The target was LptC, a periplasmic protein of the lipopolysaccharide export ABC transporter, from a Gemmatimonadota bacterium; the sequence used may represent a single domain. Its site consisted mainly of β-strands and adjoining loops, and the binder was a 65-residue minibinder.

Target sequence: MRPRTRVAPLVAALLGVLTACEQGSEPAAGPTDADGIQADQVVYGARQNMTTEGIRDAILDADSLFMWADSSHVYIEGLRLTVFSENGTREATITALRGRLSEANSELIATGDVVLTIAEGNREVRSEEIRFAPDTDRIWTDSAVVMTSGDCTVRGTRMQADMSFEDVRIWGTSGQECSSS

Starting binder: RRRFRIRLAYVVAAEESEDGKIVTLYVEDEDGKAYSYIEVSADYYRRLREPQPGRPFPIRYIFLR

A model of the two together, with the target as the first chain:
């Protein structure tokens, strides 16, 4: 009577699969930082709620979030940041292909087809890069911008605003172009 | 003045959506003072090797405070 030993081939296949899965089952390596260190935390399809004292300040949506063990920075793919006013209404939305957050600078840098939509006045700002620093109450870019507001368009070489969008400044412009009615 | 901070947060509870596609991770900072959440795909949550229910485990989280 011969024992049917199908377990050994299955065990070998499972060990091979487990080895391949462990070697290939780690999440795809995220971007490498300037020191060549790979991200050690990757979150896909993330929505992070940022609340202060029970009031929602912001929601960060990302297709991918990449974080490092030293907690120095975050890399973001498919960025959407929604910022709320103190009364809880949506103040603005920032979308971009990529984002990078530096803790030391307390700065988020959005890059690639950046669109900033401001609820007040139905304003929209487009640029290749916009920076966001809540500790200094600043949103800015040193890249070319196009702002639309109603029927008017302003083009410039850089922009600065406060986070309430009460003071929006654009430089390097030849003026505002509006549609005549 | 509020700052972005990247700190360890502890997942203290998890809640699956009715369709099973999303898991909400409820987090506290290491002092237990801040409370917030992150929504992740259920596939991602399974890859975290879900801890025993009710046991905290660490993730990196972006705070604005």
């Amino acid at each position: 009577m011969r024992p049917r030993t199908r377990v050994a081939p299955l065990v070998a296949a499972l060990l091979g699969v487990l080895t391949a899965c462990e070697q290939g089952s780690e999440p795809a390596a995220g971007p490498t930082d300037a020191d060549g260190i790979q991200a050690d935390q990757v979150v896909y399809g993330a929505r992070q709620n940022m609340t202060t004292e029970g009031i929602r300040d912001a929601i960060l949506d990302a297709d991918s979030l990449f974080m490092w063990a030293d907690s120095s920075h975050v890399y973001i793919e498919g960025l959407r940041l929604t910022v709320f006013s103190e009364n809880g209404t949506r103040e603005a939305t920032i979308t971009a292909l990529r984002g990078r957050l530096s803790e030391a600078n307390s700065e988020l840098i959005a890059t690639g087809d950046v669109v900033l939509t401001i609820a007040e006045g139905n304003r929209e700002v487009r640029s290749e890069e916009i920076r966001f620093a809540p500790d200094t109450d600043r949103i800015w870019t040193d890249s070319a911008v196009v702002m639309t507001s109603g029927d008017c368009t302003v083009r410039g070489t850089r922009m600065q605003a406060d986070m309430s969008f009460e003071d929006v400044r654009i430089w390097g412009t030849s003026g505002q172009e509006c549609s005549s009615s | 003045r509020r700052r972005f901070r990247i700190r360890l947060a502890y997942v203290v509870a998890a809640e699956e959506s009715e369709d099973g596609k999303i898991v909400t991770l409820y987090v506290e900072d290491e002092d237990g003072k801040a409370y917030s959440y992150i929504e992740v795909s259920a596939d991602y949550y399974r890859r975290l090797r879900e801890p025993q229910p009710g046991r905290p485990f660490p993730i990196r989280y972006i705070f604005l405070r």

Initially, binder strand 4 paired with the target backbone at R47 and N49, while binder F4, I6 and I62 rested on a largely hydrophobic surface including target M50, V74, L101 and L108. All structures and effects were computed by comparing predicted interfaces, and none was measured. Each variant was built from, and compared with, the best design so far, termed the incumbent. Mutations always refer to the binder.

The first variant, R60F in strand 5, ranked far worse. The arginine had formed a salt bridge with target D40, hydrogen-bonded to the backbone of W68 and A69, and lain against M67. Phenylalanine cannot supply those polar side-chain interactions, which may explain why no reliable complex was predicted in this background.

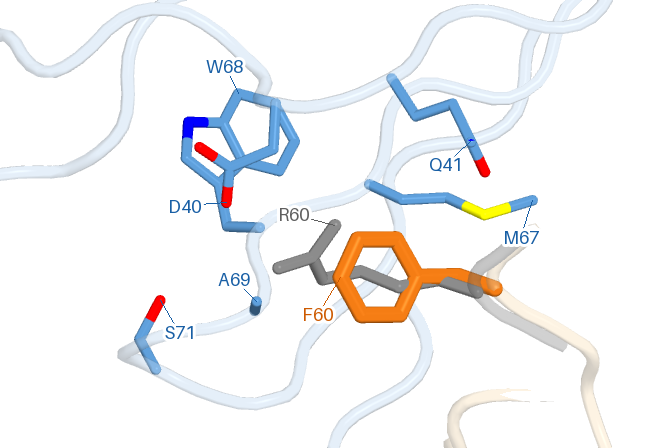
R60F near target D40, Q41, M67, W68 and A69, with the old side chain in gray, the new one in orange and target residues in blue. Throughout, dashed lines are the polar contacts of just the one model drawn; only those that persist from model to model count as bonds in the text.

Combining R60F with S36G in strand 4 and Y61Q in strand 5 was predicted to be severely damaging. Binder S36 and Y61 had both hydrogen-bonded to the backbone of target N49, and Y61 had also touched Q48. Again the binder could not be placed with confidence. Because R60F alone had done the same, the other mutations could not be judged.

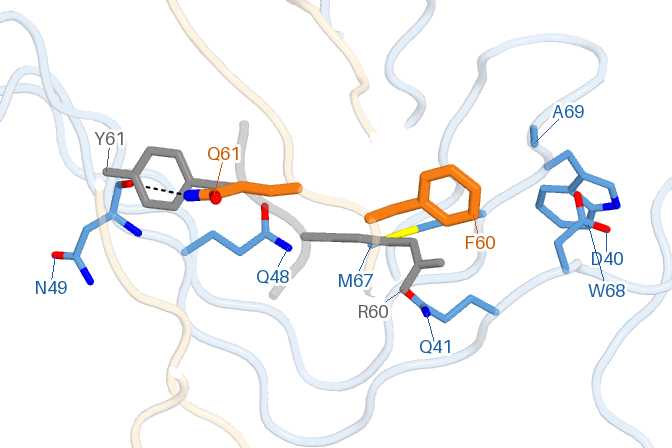
R60F and Y61Q beside target D40, Q41, Q48, N49 and M67.

R60F and Y61Q together with Y44E, in helix 1, ranked better. The binder shifted, and its E44 exchanged the tyrosine's contacts with target V42 and V43 for packing and a hydrogen bond to the backbone of target Y44. Binder F60 lay against target Q41, M67 and A69, bonding through its backbone to Q41 and Q48, while binder Q61 preserved the bond to N49. Phenylalanine at position 60 thus appeared to depend on its context, although Y44E was never isolated. All three mutations were carried forward.

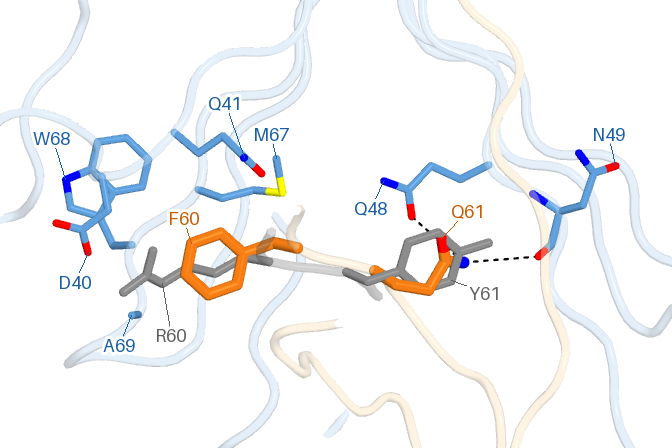
R60F and Y61Q with target Q41, Q48, N49, M67 and A69.

L8M, I38T and P58R, in strands 1, 4 and 5, were jointly predicted to be highly advantageous. The pose moved again. Binder M8 reached target M67, whereas leucine had made no lasting contact, and binder T38 added a hydrogen bond to its packing on target Q48, plausibly because a hydroxyl suits that amide neighbor. Position 58 kept its backbone bond to target Q41. Elsewhere, binder I6 gained contact with target M67, and binder I59 with target V43. The credit could not be apportioned, and all three entered the incumbent.

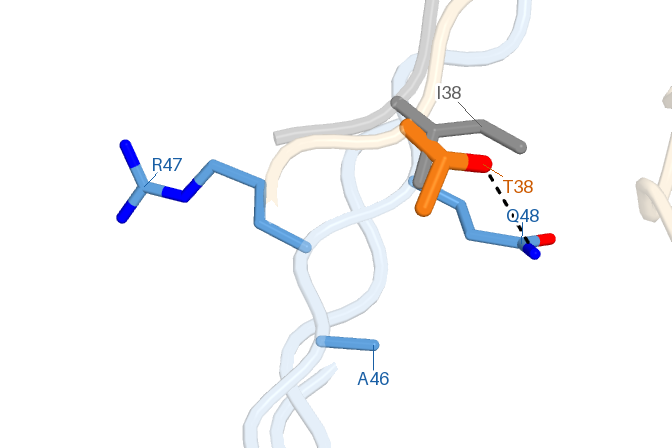
I38T beside target A46, R47 and Q48.

A variant carrying A14M in strand 2, F60L and Q61L ranked far worse. Binder A14 had no persistent target contact, but F60 had by now settled among target V43, L65, M67 and V74, and binder Q61 rested on target Q48. A smaller residue may have filled the hydrophobic patch poorly, but without a credible pose the cause remained uncertain.

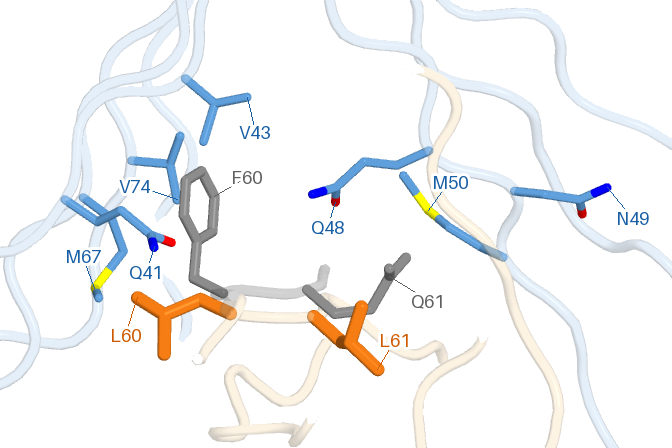
F60L and Q61L, overlaid on the earlier design's pose, near target V43, Q48, M67 and V74.

Y45N, in helix 1, was predicted to be strongly damaging. The tyrosine had only grazed target T5, whereas the asparagine touched target Y44 and bonded to its backbone. However, the binder moved, and its R2 and R3 lost their salt bridges with target D57 and D135. The tyrosine may have supported the binder's own fold or orientation, and a new local bond evidently did not compensate.

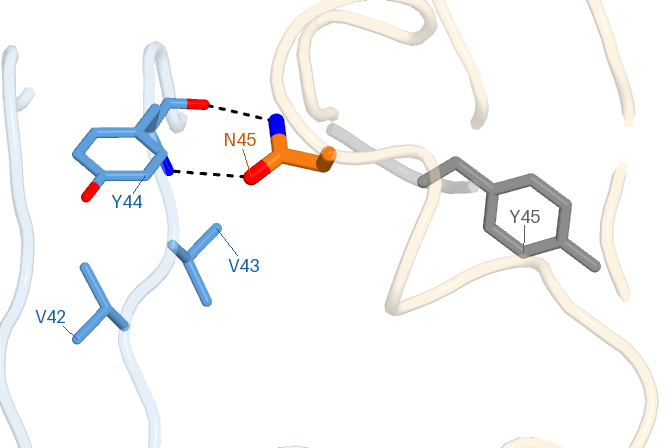
Y45N near target V42, V43 and Y44, with the previous binder superimposed on the new pose.

The combination of Y35Q in the loop before strand 4, R46S in helix 1 and F60L ranked worse. Position 35 kept its backbone bond to target T51, and position 46 remained without a stable partner. Binder L60 retained target M67 and gained A69, but lost V43, L65 and V74. Binder I6 and M8 also left target M67, and binder T38 lost its bond to target Q48. Thinner hydrophobic packing was a plausible cause, although F60L was not tested alone.

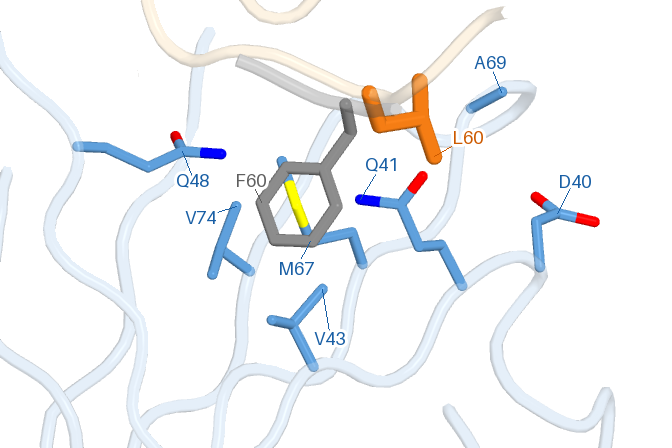
F60L among target Q41, V43, Q48, M67, A69 and V74.

R5L in strand 1, Y37V in strand 4 and R47H in helix 1 together ranked far worse. Binder Y37 had paired with target N49 and made a further hydrogen bond to it, binder R47 had engaged target V42 and Y44, and binder R5 had brushed target E103. In the shifted pose, none of the replacements held a consistent contact. Loss of the strand and helix anchors probably mattered, but their effects were inseparable.

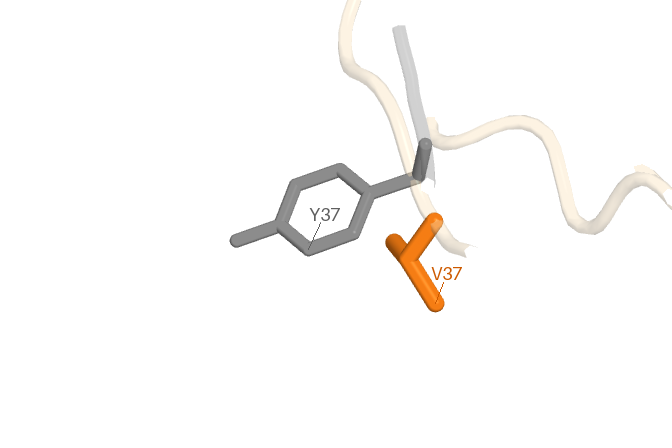
Y37V, with the previous binder superimposed on the new pose and no target residue near enough to draw.

Y35D alone was predicted to be advantageous. The tyrosine's backbone bond to target T51 gave way to packing on T51 and a hydrogen bond to the backbone of target E53. A short polar side chain may have fitted this turn of the target more readily than a bulky phenol. The mutation was retained.

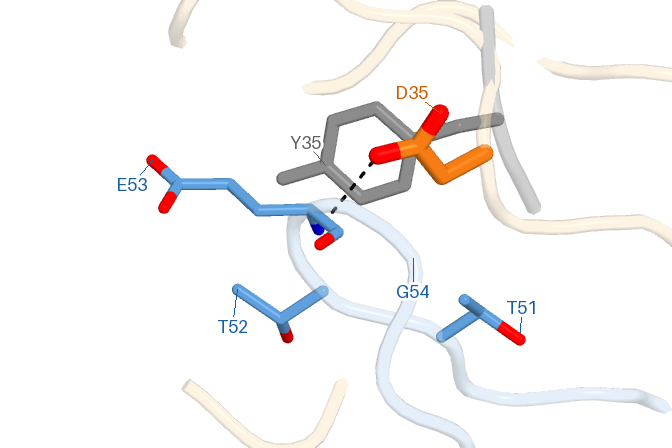
Y35D beside target T51, T52, E53 and G54.

At the same position, D35H was predicted to be tolerated, with little change in rank. Histidine lost the bond to target E53 and only skimmed T51 and T52, while binder F4 gained contact with target M50 and binder S36 bonded to the backbone of target N49. These changes may have balanced, suggesting that neither the negative charge nor the E53 bond was essential. The incumbent kept D35.

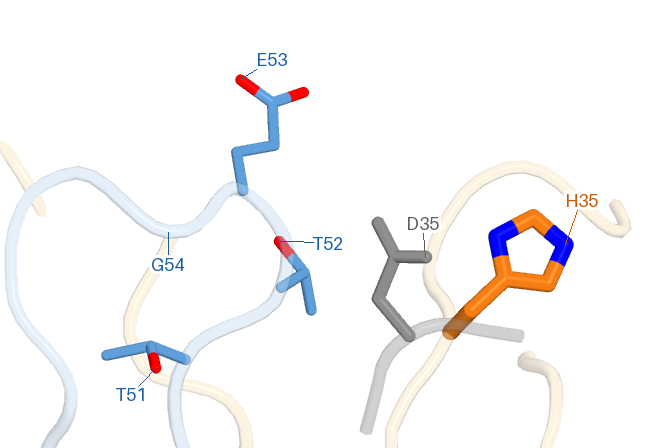
D35H beside target T51, T52, E53 and G54.

The single mutation Y37S ranked better. Serine gave up the ring's packing on target N49 but preserved both the backbone pairing and the additional hydrogen bond. Binder E39 also gained a bond to N49, and binder R2 one to the backbone of target F84. Removing the ring may have opened room around the asparagine while keeping a polar partner for it. This variant became the incumbent.

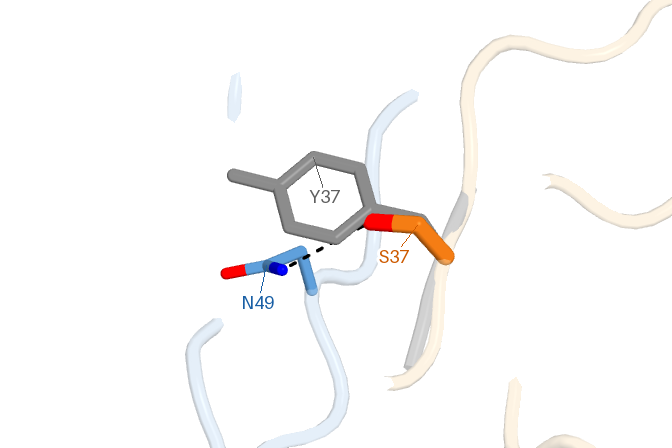
Y37S next to target N49.

E39D in strand 4, with I59A and F60L in strand 5, was predicted to be very damaging. Binder D39 still paired with the backbone of target R47 but lost its packing there and the bond to N49. Binder A59 no longer reached target V43, and binder L60 packed only on target V74. Each side chain had become smaller and probably lacked the necessary reach, although no single mutation could be blamed.

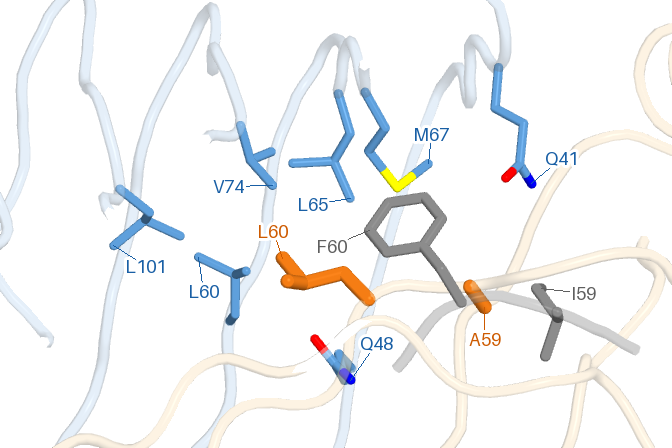
F60L and I59A near target Q41, Q48, L65, M67 and V74.

Reversing a charge in helix 1 with E44R ranked far worse. The arginine still touched target Y44, but the hydrogen bond now ran between the two backbones, and the pose changed. At the binder's N-terminus, R1 and R2 lost contacts with target D135, and R3 its bond to the backbone of target E103. The glutamate side chain may therefore have helped set the orientation of the whole binder.

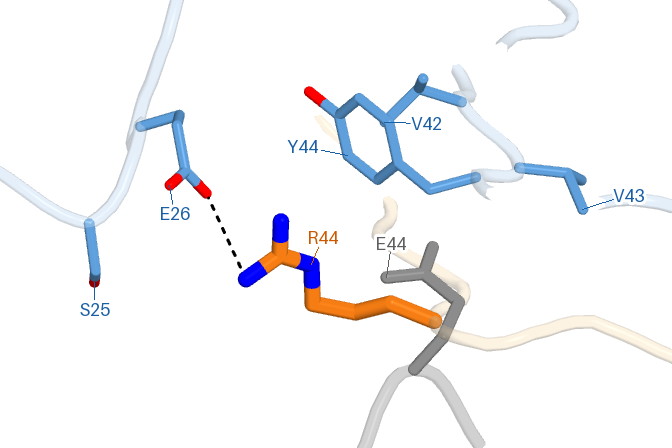
E44R near target V42, V43 and Y44.

E39Q was also predicted to be severely damaging. Glutamine kept a hydrogen bond to target N49, but lost the packing on target R47, and its backbone paired with N49 in place of R47. The negative charge may have helped hold the strand in register beside that arginine, although no salt bridge was identified. Since aspartate had also lost the packing, in a combined variant, length might matter as well.

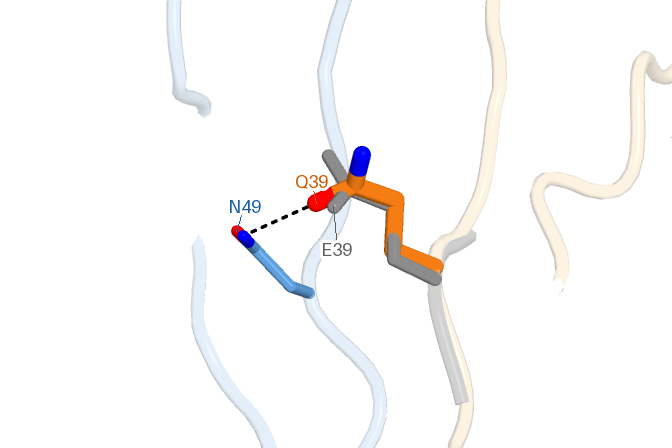
E39Q near target N49, with the previous binder superimposed on the new pose.

R65N, at the end of strand 5, ranked about the same. Both side chains made only glancing contact with target T52, consistent with a peripheral position. Binder I6 gained a backbone bond to target E103 without an evident benefit, and the incumbent was kept.

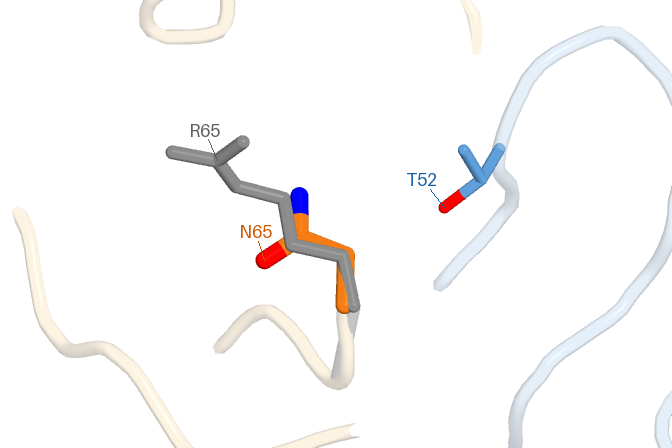
R65N next to target T52.

The best design overall was the Y37S variant, which carried L8M, Y35D, Y37S, I38T, Y44E, P58R, R60F and Y61Q. It ranked far better than the starting binder, and its interface was predicted with confidence.

Final binder: RRRFRIRMAYVVAAEESEDGKIVTLYVEDEDGKADSSTEVSADEYRRLREPQPGRPFRIFQIFLR

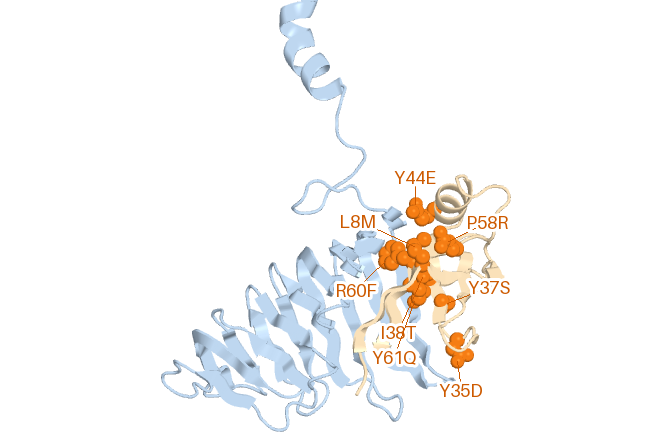
The final complex, with the target in pale blue, the binder in pale orange and side chains that differ from the start as orange spheres.

The predictions favored a binder that paired with the target's R47–N49 strand through polar residues: serine at 37, threonine at 38 and glutamate at 39, preceded by aspartate or histidine at 35. Binder F4, I6, M8, I59, F60 and I62 covered the hydrophobic surface spanning target V43, M50, L65, M67, V74, L101 and L108. Binder E44 and R47 held the helix against target Y44, and binder R2 and R3 formed salt bridges with target D57 and D135. Several of these residues were never varied alone, so their roles were inferred from contacts. The predictions disfavored glutamine at 39, arginine at 44, asparagine at 45 and combinations that placed leucine at 60, where phenylalanine was accepted only alongside other mutations. Above all, they favored preserving strand register and hydrophobic coverage over gaining an isolated hydrogen bond.